Shaping a minibinder against a carboxymuconolactone decarboxylase-like protein

A tyrosine on one of the target's helices offered a binder both a ring to lean against and a hydroxyl for hydrogen bonding. Around it lay hydrophobic side chains, polar groups and a long terminal tail. The target was a carboxymuconolactone decarboxylase-like domain-containing protein from the Terrabacteria group, and the binder was a 94-residue miniprotein. Nothing was tested at the bench, so all structures and outcomes here are computed predictions.

Target sequence: MKERINLYQTAPEAVKLMLQFEEYKNTTGFDPKLIELIKIRSSQINKCAYCLDMHTKDARAIGETEQRIYCLNAWRESPFYNDAERAALELTEAVTSISTNGVPNHVYEFVRKHFDEKQFVDLIVLINTINSWNRLAISVSNVPGQYKPVTQQ

Starting binder: GRLSAPGREFVEASRRLRSLDIARWVFKAFSLFLRSGGTEAAKRRMIRRLEERADELTDPEDARDRDALRALARGARGMSPAEIARVLKEQDLV

Folding the sequences together gives this model.
């Protein structure tokens, strides 16, 4: 398999903006495992293999378990996620597929039981960031497999 | 600001990166250095990461990125942690 376009060679300024957009996560105070669950879930919904390869590796590097990753696509039927994680996953699905039903009131209310107004916005920004990468990666046929996490020590 | 000789090597090496995966990796390594306090210890860890990542790139097709990663490590070694942090921010490498 070969990518259609080398994003970094073609549009390095766009890649830089996307990488800076990712850095928003560092202002949120969220558990890094939660952030990776959001990224993996959105990437499952959008079927982005490149992002799934990257973010499952990143999650494992920070101590996420295989079972929580394997079951994430069916998280509602699994006891592995706490209520805050379930709220974030509910929002991830709603925002990723936003044209289907928007963000229904019951989703908003569930998320607000666990996240204040700023944190609610923060979750949306994180979801938007991964969705944007999903769209870029899929559109240029980025090839999964080569990525290695930075934090290997 | 003016770049020292190791600072010029560092910035030029960053510009020579070719692969998206390596460019993203390098950005994350720079960000981690800053978030770790930009200390002498964080500098040593970043240099080690750069050198180890370069050593993993054994395919001849990856030679440009491998050489760039090694040049980044050399440049960083020649700079204080404060100079590295300044260069990263002023040259928009993070």
């Amino acid at each position: 398999m070969k990518e259609r376009i080398n994003l970094y060679q073609t549009a390095p300024e766009a890649v830089k903006l996307m990488l800076q957009f990712e850095e928003y996560k560092n202002t949120t105070g969220f558990d890094p495992k939660l952030i990776e669950l959001i990224k993996i879930r959105s990437s499952q919904i959008n079927k982005c293999a490149y992002c799934l390869d990257m973010h499952t590796k990143d999650a494992r590097a920070i101590g996420e378990t295989e079972q929580r990753i394997y079951c994430l696509n069916a998280w509602r039927e699994s006891p592995f996620y706490n209520d805050a994680e379930r709220a974030a996953l509910e929002l991830t699905e709603a925002v990723t597929s936003i044209s289907t039903n928007g963000v229904p009131n019951h989703v908003y209310e569930f998320v607000r039981k666990h996240f204040d107004e700023k944190q609610f916005v923060d979750l949306i920004v994180l979801i938007n960031t991964i969705n944007s990468w999903n769209r870029l990666a899929i559109s240029v046929s980025n090839v999964p497999g080569q990525y290695k996490p930075v934090t290997q020590q | 600001g003016r770049l020292s000789a190791p600072g010029r090597e560092f910035v030029e090496a960053s510009r020579r990166l070719r692969s998206l995966d390596i460019a993203r990796w390098v950005f994350k390594a720079f960000s981690l250095f800053l978030r770790s306090g930009g200390t002498e210890a964080a500098k040593r860890r970043m240099i080690r990461r750069l050198e180890e990542r370069a050593d993993e790139l054994t395919d001849p097709e990856d030679a440009r990125d491998r050489d760039a990663l090694r040049a980044l490590a050399r440049g960083a070694r020649g700079m204080s942690p404060a100079e590295i942090a300044r260069v990263l921010k002023e040259q928009d490498l993070v």

All edits were made in the binder, each candidate being built on the running best and compared with it.

The first candidate was F27M/R53Y. F27, on the binder's second helix, lay against target L19, Q20 and E23, while R53, on the third, rested on target K148. The pair likely made a poorer binder than the starting design, which was kept. Y53 still met K148, but M27 touched target Y8 and L19 and left Q20 and E23. A flexible methionine may have covered this patch less well than a flat ring.

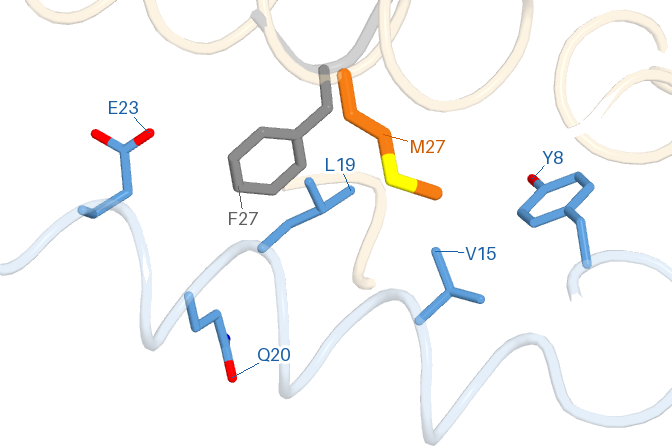
F27M near target L19, Q20 and E23, with the old side chain gray, the new one orange and target residues blue. Throughout, dashed lines are the polar contacts of just the one model drawn; a bond that most other predictions lack is treated as absent in the text.

In R18Y/D21S, the loop residue R18 had made backbone hydrogen bonds to target N6 and Q9, and D21, on the second helix, had hydrogen-bonded to target Y50. The mutant was predicted to bind more avidly and became the running best. Y18 and S21 preserved those bonds, and binder S19, S21 and I22 now engaged target Q146. A small, neutral serine plausibly let the target's tail settle closer, although the tyrosine may also have contributed.

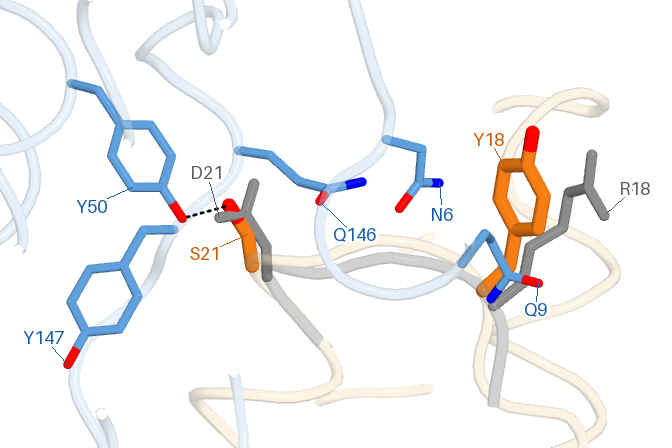
R18Y/D21S with target N6, Q9, Y50 and Q146.

Y18H/F27L replaced the tyrosine beside target N6 and Q9 and the ring over target L19 and E23. In the model, it rendered the binder far less sticky, and it was dropped. H18 bonded to N6 but lost Q9, and L27 reached only L19. Either shrinkage could have loosened the fit.

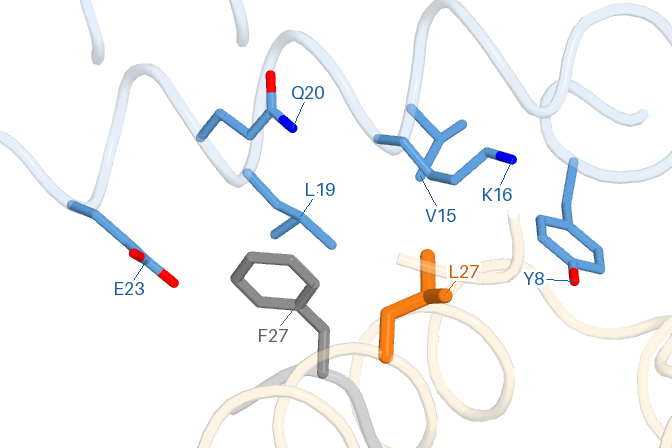
F27L with target L19, Q20 and E23.

Next came R24M/F30K, both in the second helix. R24 lay along target L19, M54 and W133 and formed a salt bridge with target E22, whereas F30 had no lasting partner. The result was likely on par with the running best, which stayed. M24 kept the hydrophobic contacts without the salt bridge, and K30 remained unengaged. This suggested that arginine's charge was dispensable here.

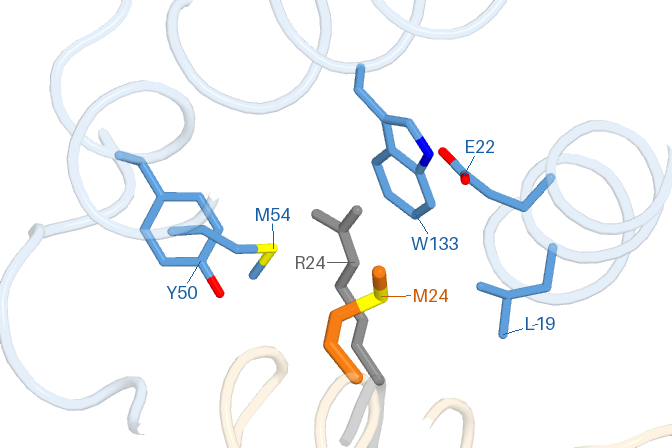
R24M among target L19, E22, M54 and W133.

Y18R/F27L restored the original arginine beside target N6 and Q9 and again replaced the ring over target L19 and E23. This mutant was expected to bind far less avidly and was set aside. R18 touched Q9 without the backbone bond to it, and L27 again met only L19. The leucine, shared by two large setbacks, was the natural suspect, but it was never tried alone.

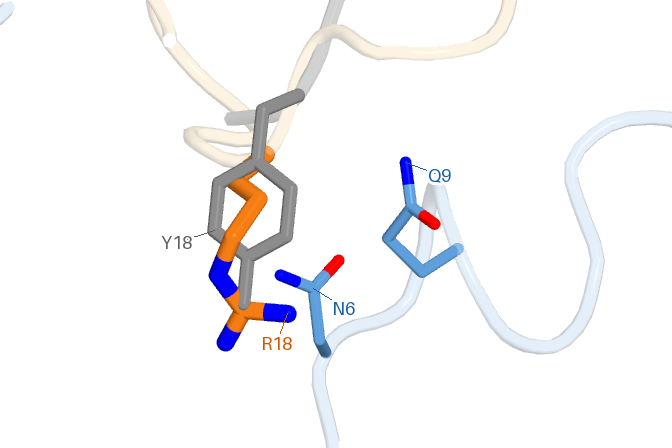
Y18R beside target N6 and Q9.

W25F/R49N/D62N altered three residues facing the target's tail. W25, in the second helix, bonded to the backbone of target K148 and touched V150. R49, in the third, bonded to the backbone of target T151 and Q153, and the loop residue D62 to target Q146. The edits made the binder stickier by prediction, and all were carried forward. F25 gave up its hydrogen bond but covered both P149 and V150. N49 kept the T151 bond and nestled against V150 and T151, while N62 retained Q146. Binder L32 and R45 also picked up target Q152. The smaller side chains may have let the tail lie more snugly, though their shares could not be separated.

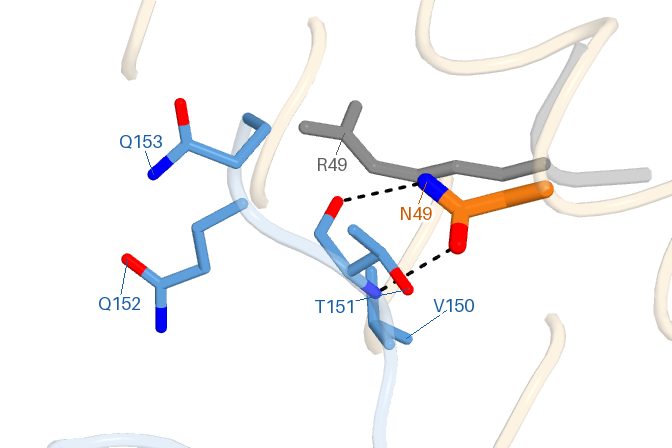
R49N along target V150, T151, Q152 and Q153.

L20F/I22E/R35Y changed the second helix, where L20 sat among target L7, Y8, V15 and Y50, I22 touched target Q146, and R35 touched target N26. It was likely a far poorer binder and was discarded. F20 added target W133 and Y35 kept N26, but E22 found no partner, and binder S19 and S21 also lost Q146. The bulkier ring or the new charge may have displaced the tail.

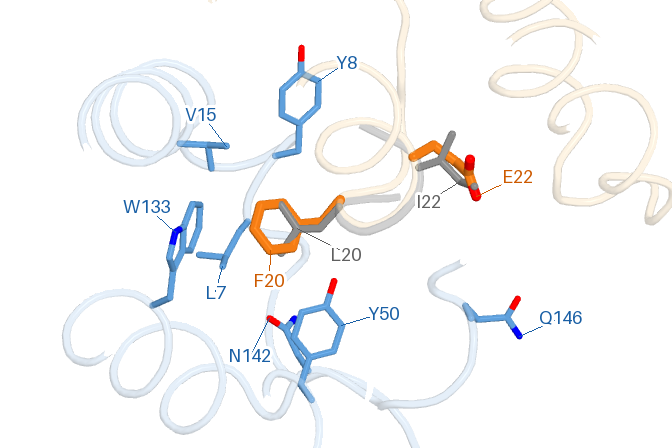
L20F/I22E with target L7, Y8, V15, Y50, W133 and Q146.

R24I/E90D revisited the arginine that lay on target L19, M54 and W133 and paired with target E22. E90, in the fifth helix, had no steady contact. The mutant was predicted to bind more avidly and became the running best. I24 touched L19, M54 and target Y147, giving up W133 and the salt bridge, while D90 made no lasting contact either. Isoleucine was thus the likelier cause. Its branched shape perhaps linked the target's helices to its tail in a way that methionine had not.

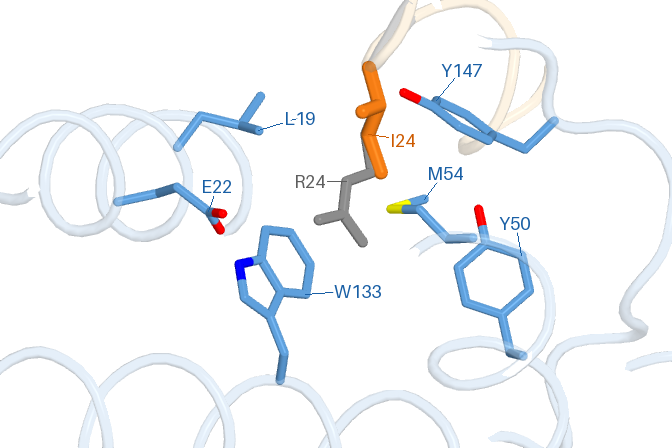
R24I among target L19, E22, M54, W133 and Y147.

I24S/R45F/D92A replaced that isoleucine between target L19, M54 and Y147. It also changed R45, which lay along target Q152 and Q153 and bonded to the Q152 backbone, and the loop residue D92, which made a backbone bond to target K16. Modelled stickiness fell sharply, and the edits were not kept. S24 only grazed its neighbours, F45 lay on target T151 to Q153 without a hydrogen bond, and A92 merely brushed K16. An underfilled hydrophobic pocket probably compounded the polar losses.

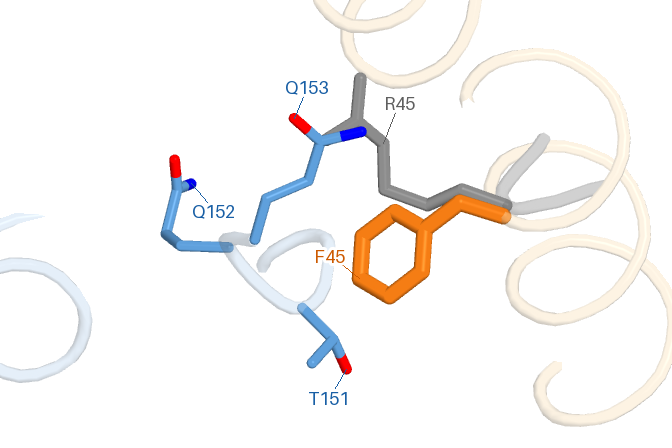
R45F beside target T151, Q152 and Q153.

F25L/F27R removed the rings covering target P149 and V150 on one side and target L19, Q20 and E23 on the other. It likely gave a poorer binder, so the running best stood. L25 shifted to target K148, and R27 touched only L19, forming no salt bridge with E23. Both surfaces seemed better served by a broad, flat side chain.

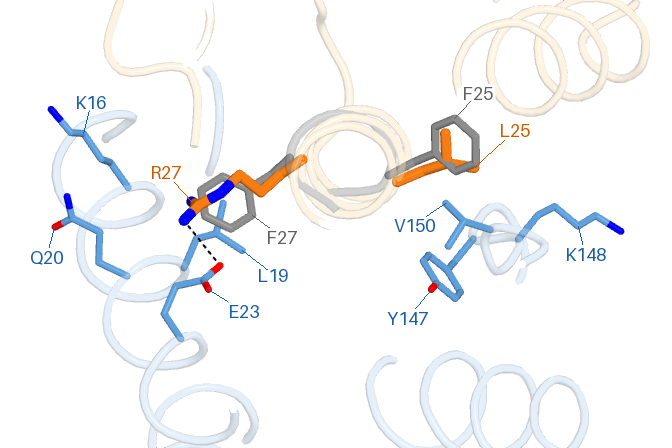
F25L/F27R with target L19, Q20, E23, K148 and V150.

In S21E/F25Y, the serine had bonded to target Y50 and touched Q146 and Y147, and the phenylalanine had covered target P149 and V150. The mutant was expected to bind less avidly and was dropped. E21 bonded to the backbone of Q146 and Y147, but lost Y50 and brought its negative charge close to target D53. Y25 held only V150. Charge repulsion and the lost proline contact may have outweighed the new bonds.

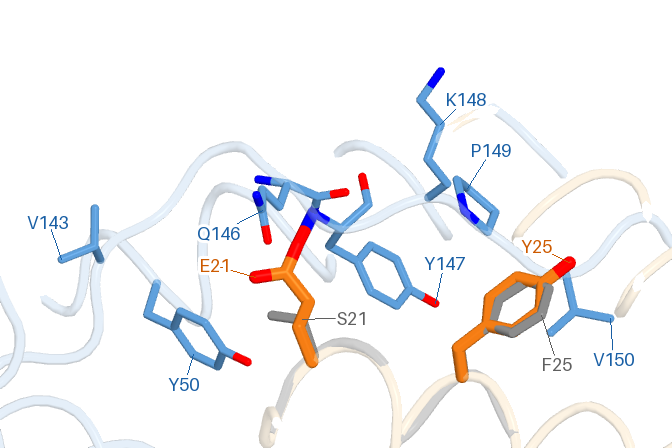
S21E/F25Y with target Y50, Q146, Y147, P149 and V150.

F25W/V94Q returned tryptophan to the spot over target P149 and V150 and changed the terminal valine, which made a backbone bond to target Q20. The model found this binder less sticky, and it was not adopted. W25 regained the bond to the target K148 backbone but left P149, and Q94 had no stable partner. Every alternative to F25 had missed the proline, hinting that this contact was worth more than the hydrogen bond.

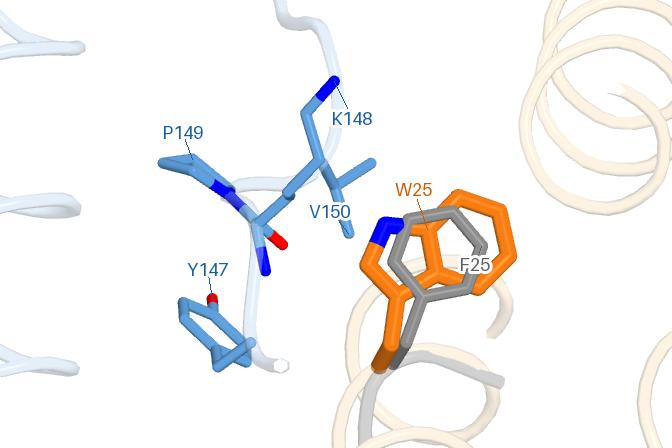
F25W beside target Y147, K148, P149 and V150.

L20W/I24V enlarged the residue among target L7, Y8, V15 and Y50 and trimmed the one against target L19, M54 and Y147. It was likely a far poorer binder and was discarded. W20 reached target W133 but lost L7, and V24 retained only M54. Crowding at one position and a gap at the other would account for this.

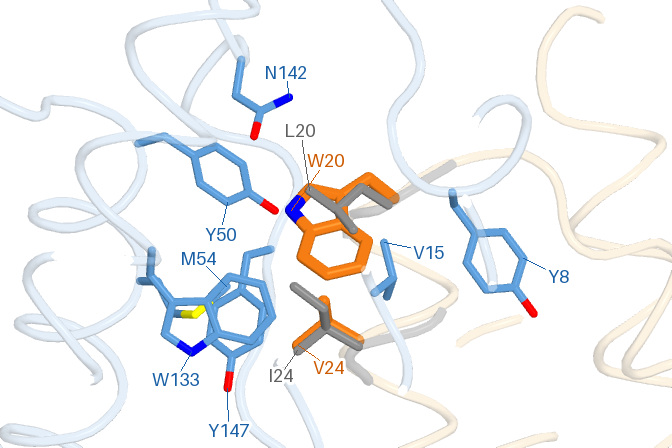
L20W/I24V with target Y8, V15, Y50, M54, W133 and Y147.

L32F/D92Q changed the second-helix leucine touching target Q152 and the aspartate with a backbone bond to target K16. The mutant was predicted to bind about as well as the running best, which was retained. F32 still met Q152 and Q92 hydrogen-bonded to K16, although binder R45 lost its bond to Q152. These peripheral positions appeared tolerant when their partners were preserved.

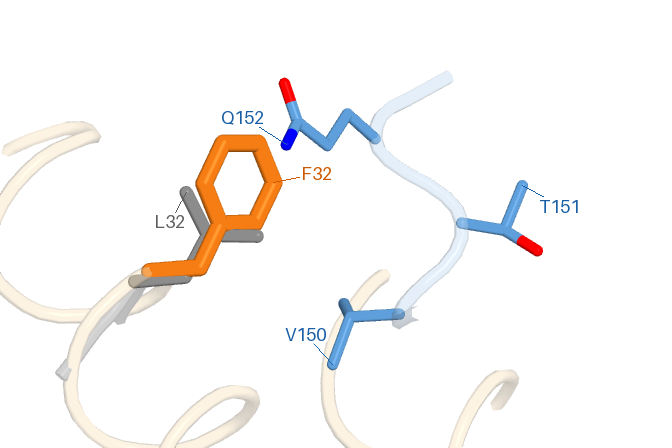
L32F near target V150, T151 and Q152.

L20E/R64M replaced the leucine among target L7, Y8, V15 and Y50, along with R64, which only grazed target Q9 from the fourth helix. The edits lowered predicted stickiness and were not kept. E20 bonded to target N142 and still touched L7 and Y50, but left Y8 and V15, while M64 had no steady contact. One hydrogen bond probably could not repay the cost of placing a charge in a hydrophobic pocket.

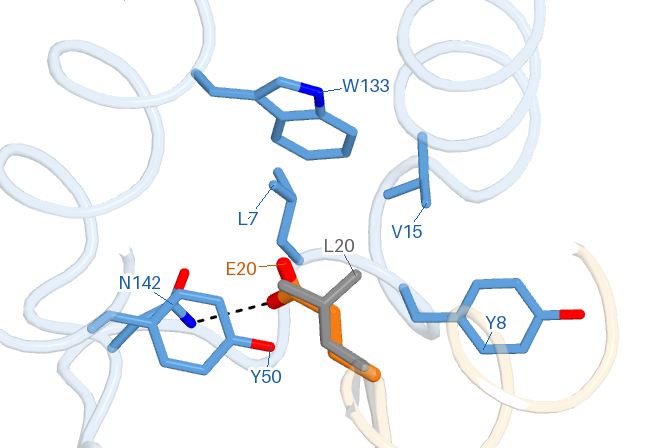
L20E among target L7, Y8, V15, Y50 and N142.

The overall best design carried R18Y/D21S/R24I/W25F/R49N/D62N/E90D. It was predicted to bind far better than the start, with a confidently modelled interface.

Final binder: GRLSAPGREFVEASRRLYSLSIAIFVFKAFSLFLRSGGTEAAKRRMIRNLEERADELTDPENARDRDALRALARGARGMSPAEIARVLKDQDLV

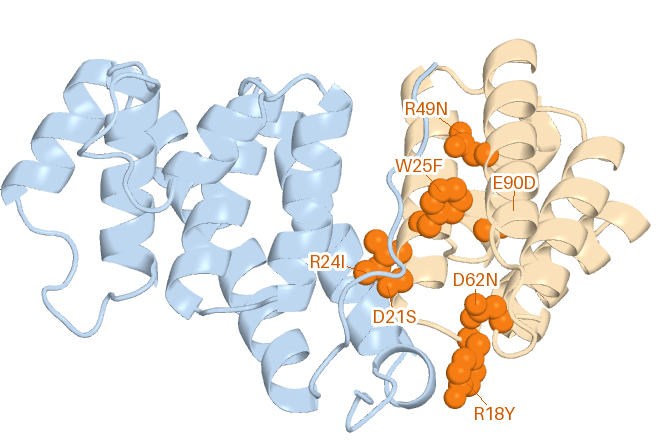
The final complex, with the target pale blue, the binder pale orange and side chains that differ from the start as orange spheres.

Since edits always came in groups, the preferences at single positions remained inferences. The predictions favored an interface carried by the hydrophobic face of the binder's second helix. That meant leucine at 20 for target L7, Y8, V15 and Y50, isoleucine at 24 for target L19, M54 and Y147, and phenylalanines at 25 and 27 for target P149 and V150 and target L19, Q20 and E23, respectively. Around this core they favored a small, neutral hydrogen bonder at 21 for target Y50, tyrosine at 18 with backbone bonds to target N6 and Q9, and polar side chains at 45, 49 and 62 to hold the tail. Binder K28, never varied, supplied a salt bridge to target D58. The changes to avoid were an aromatic or acidic residue at 20, an acid at 21, anything smaller than isoleucine at 24, and the loss of either phenylalanine.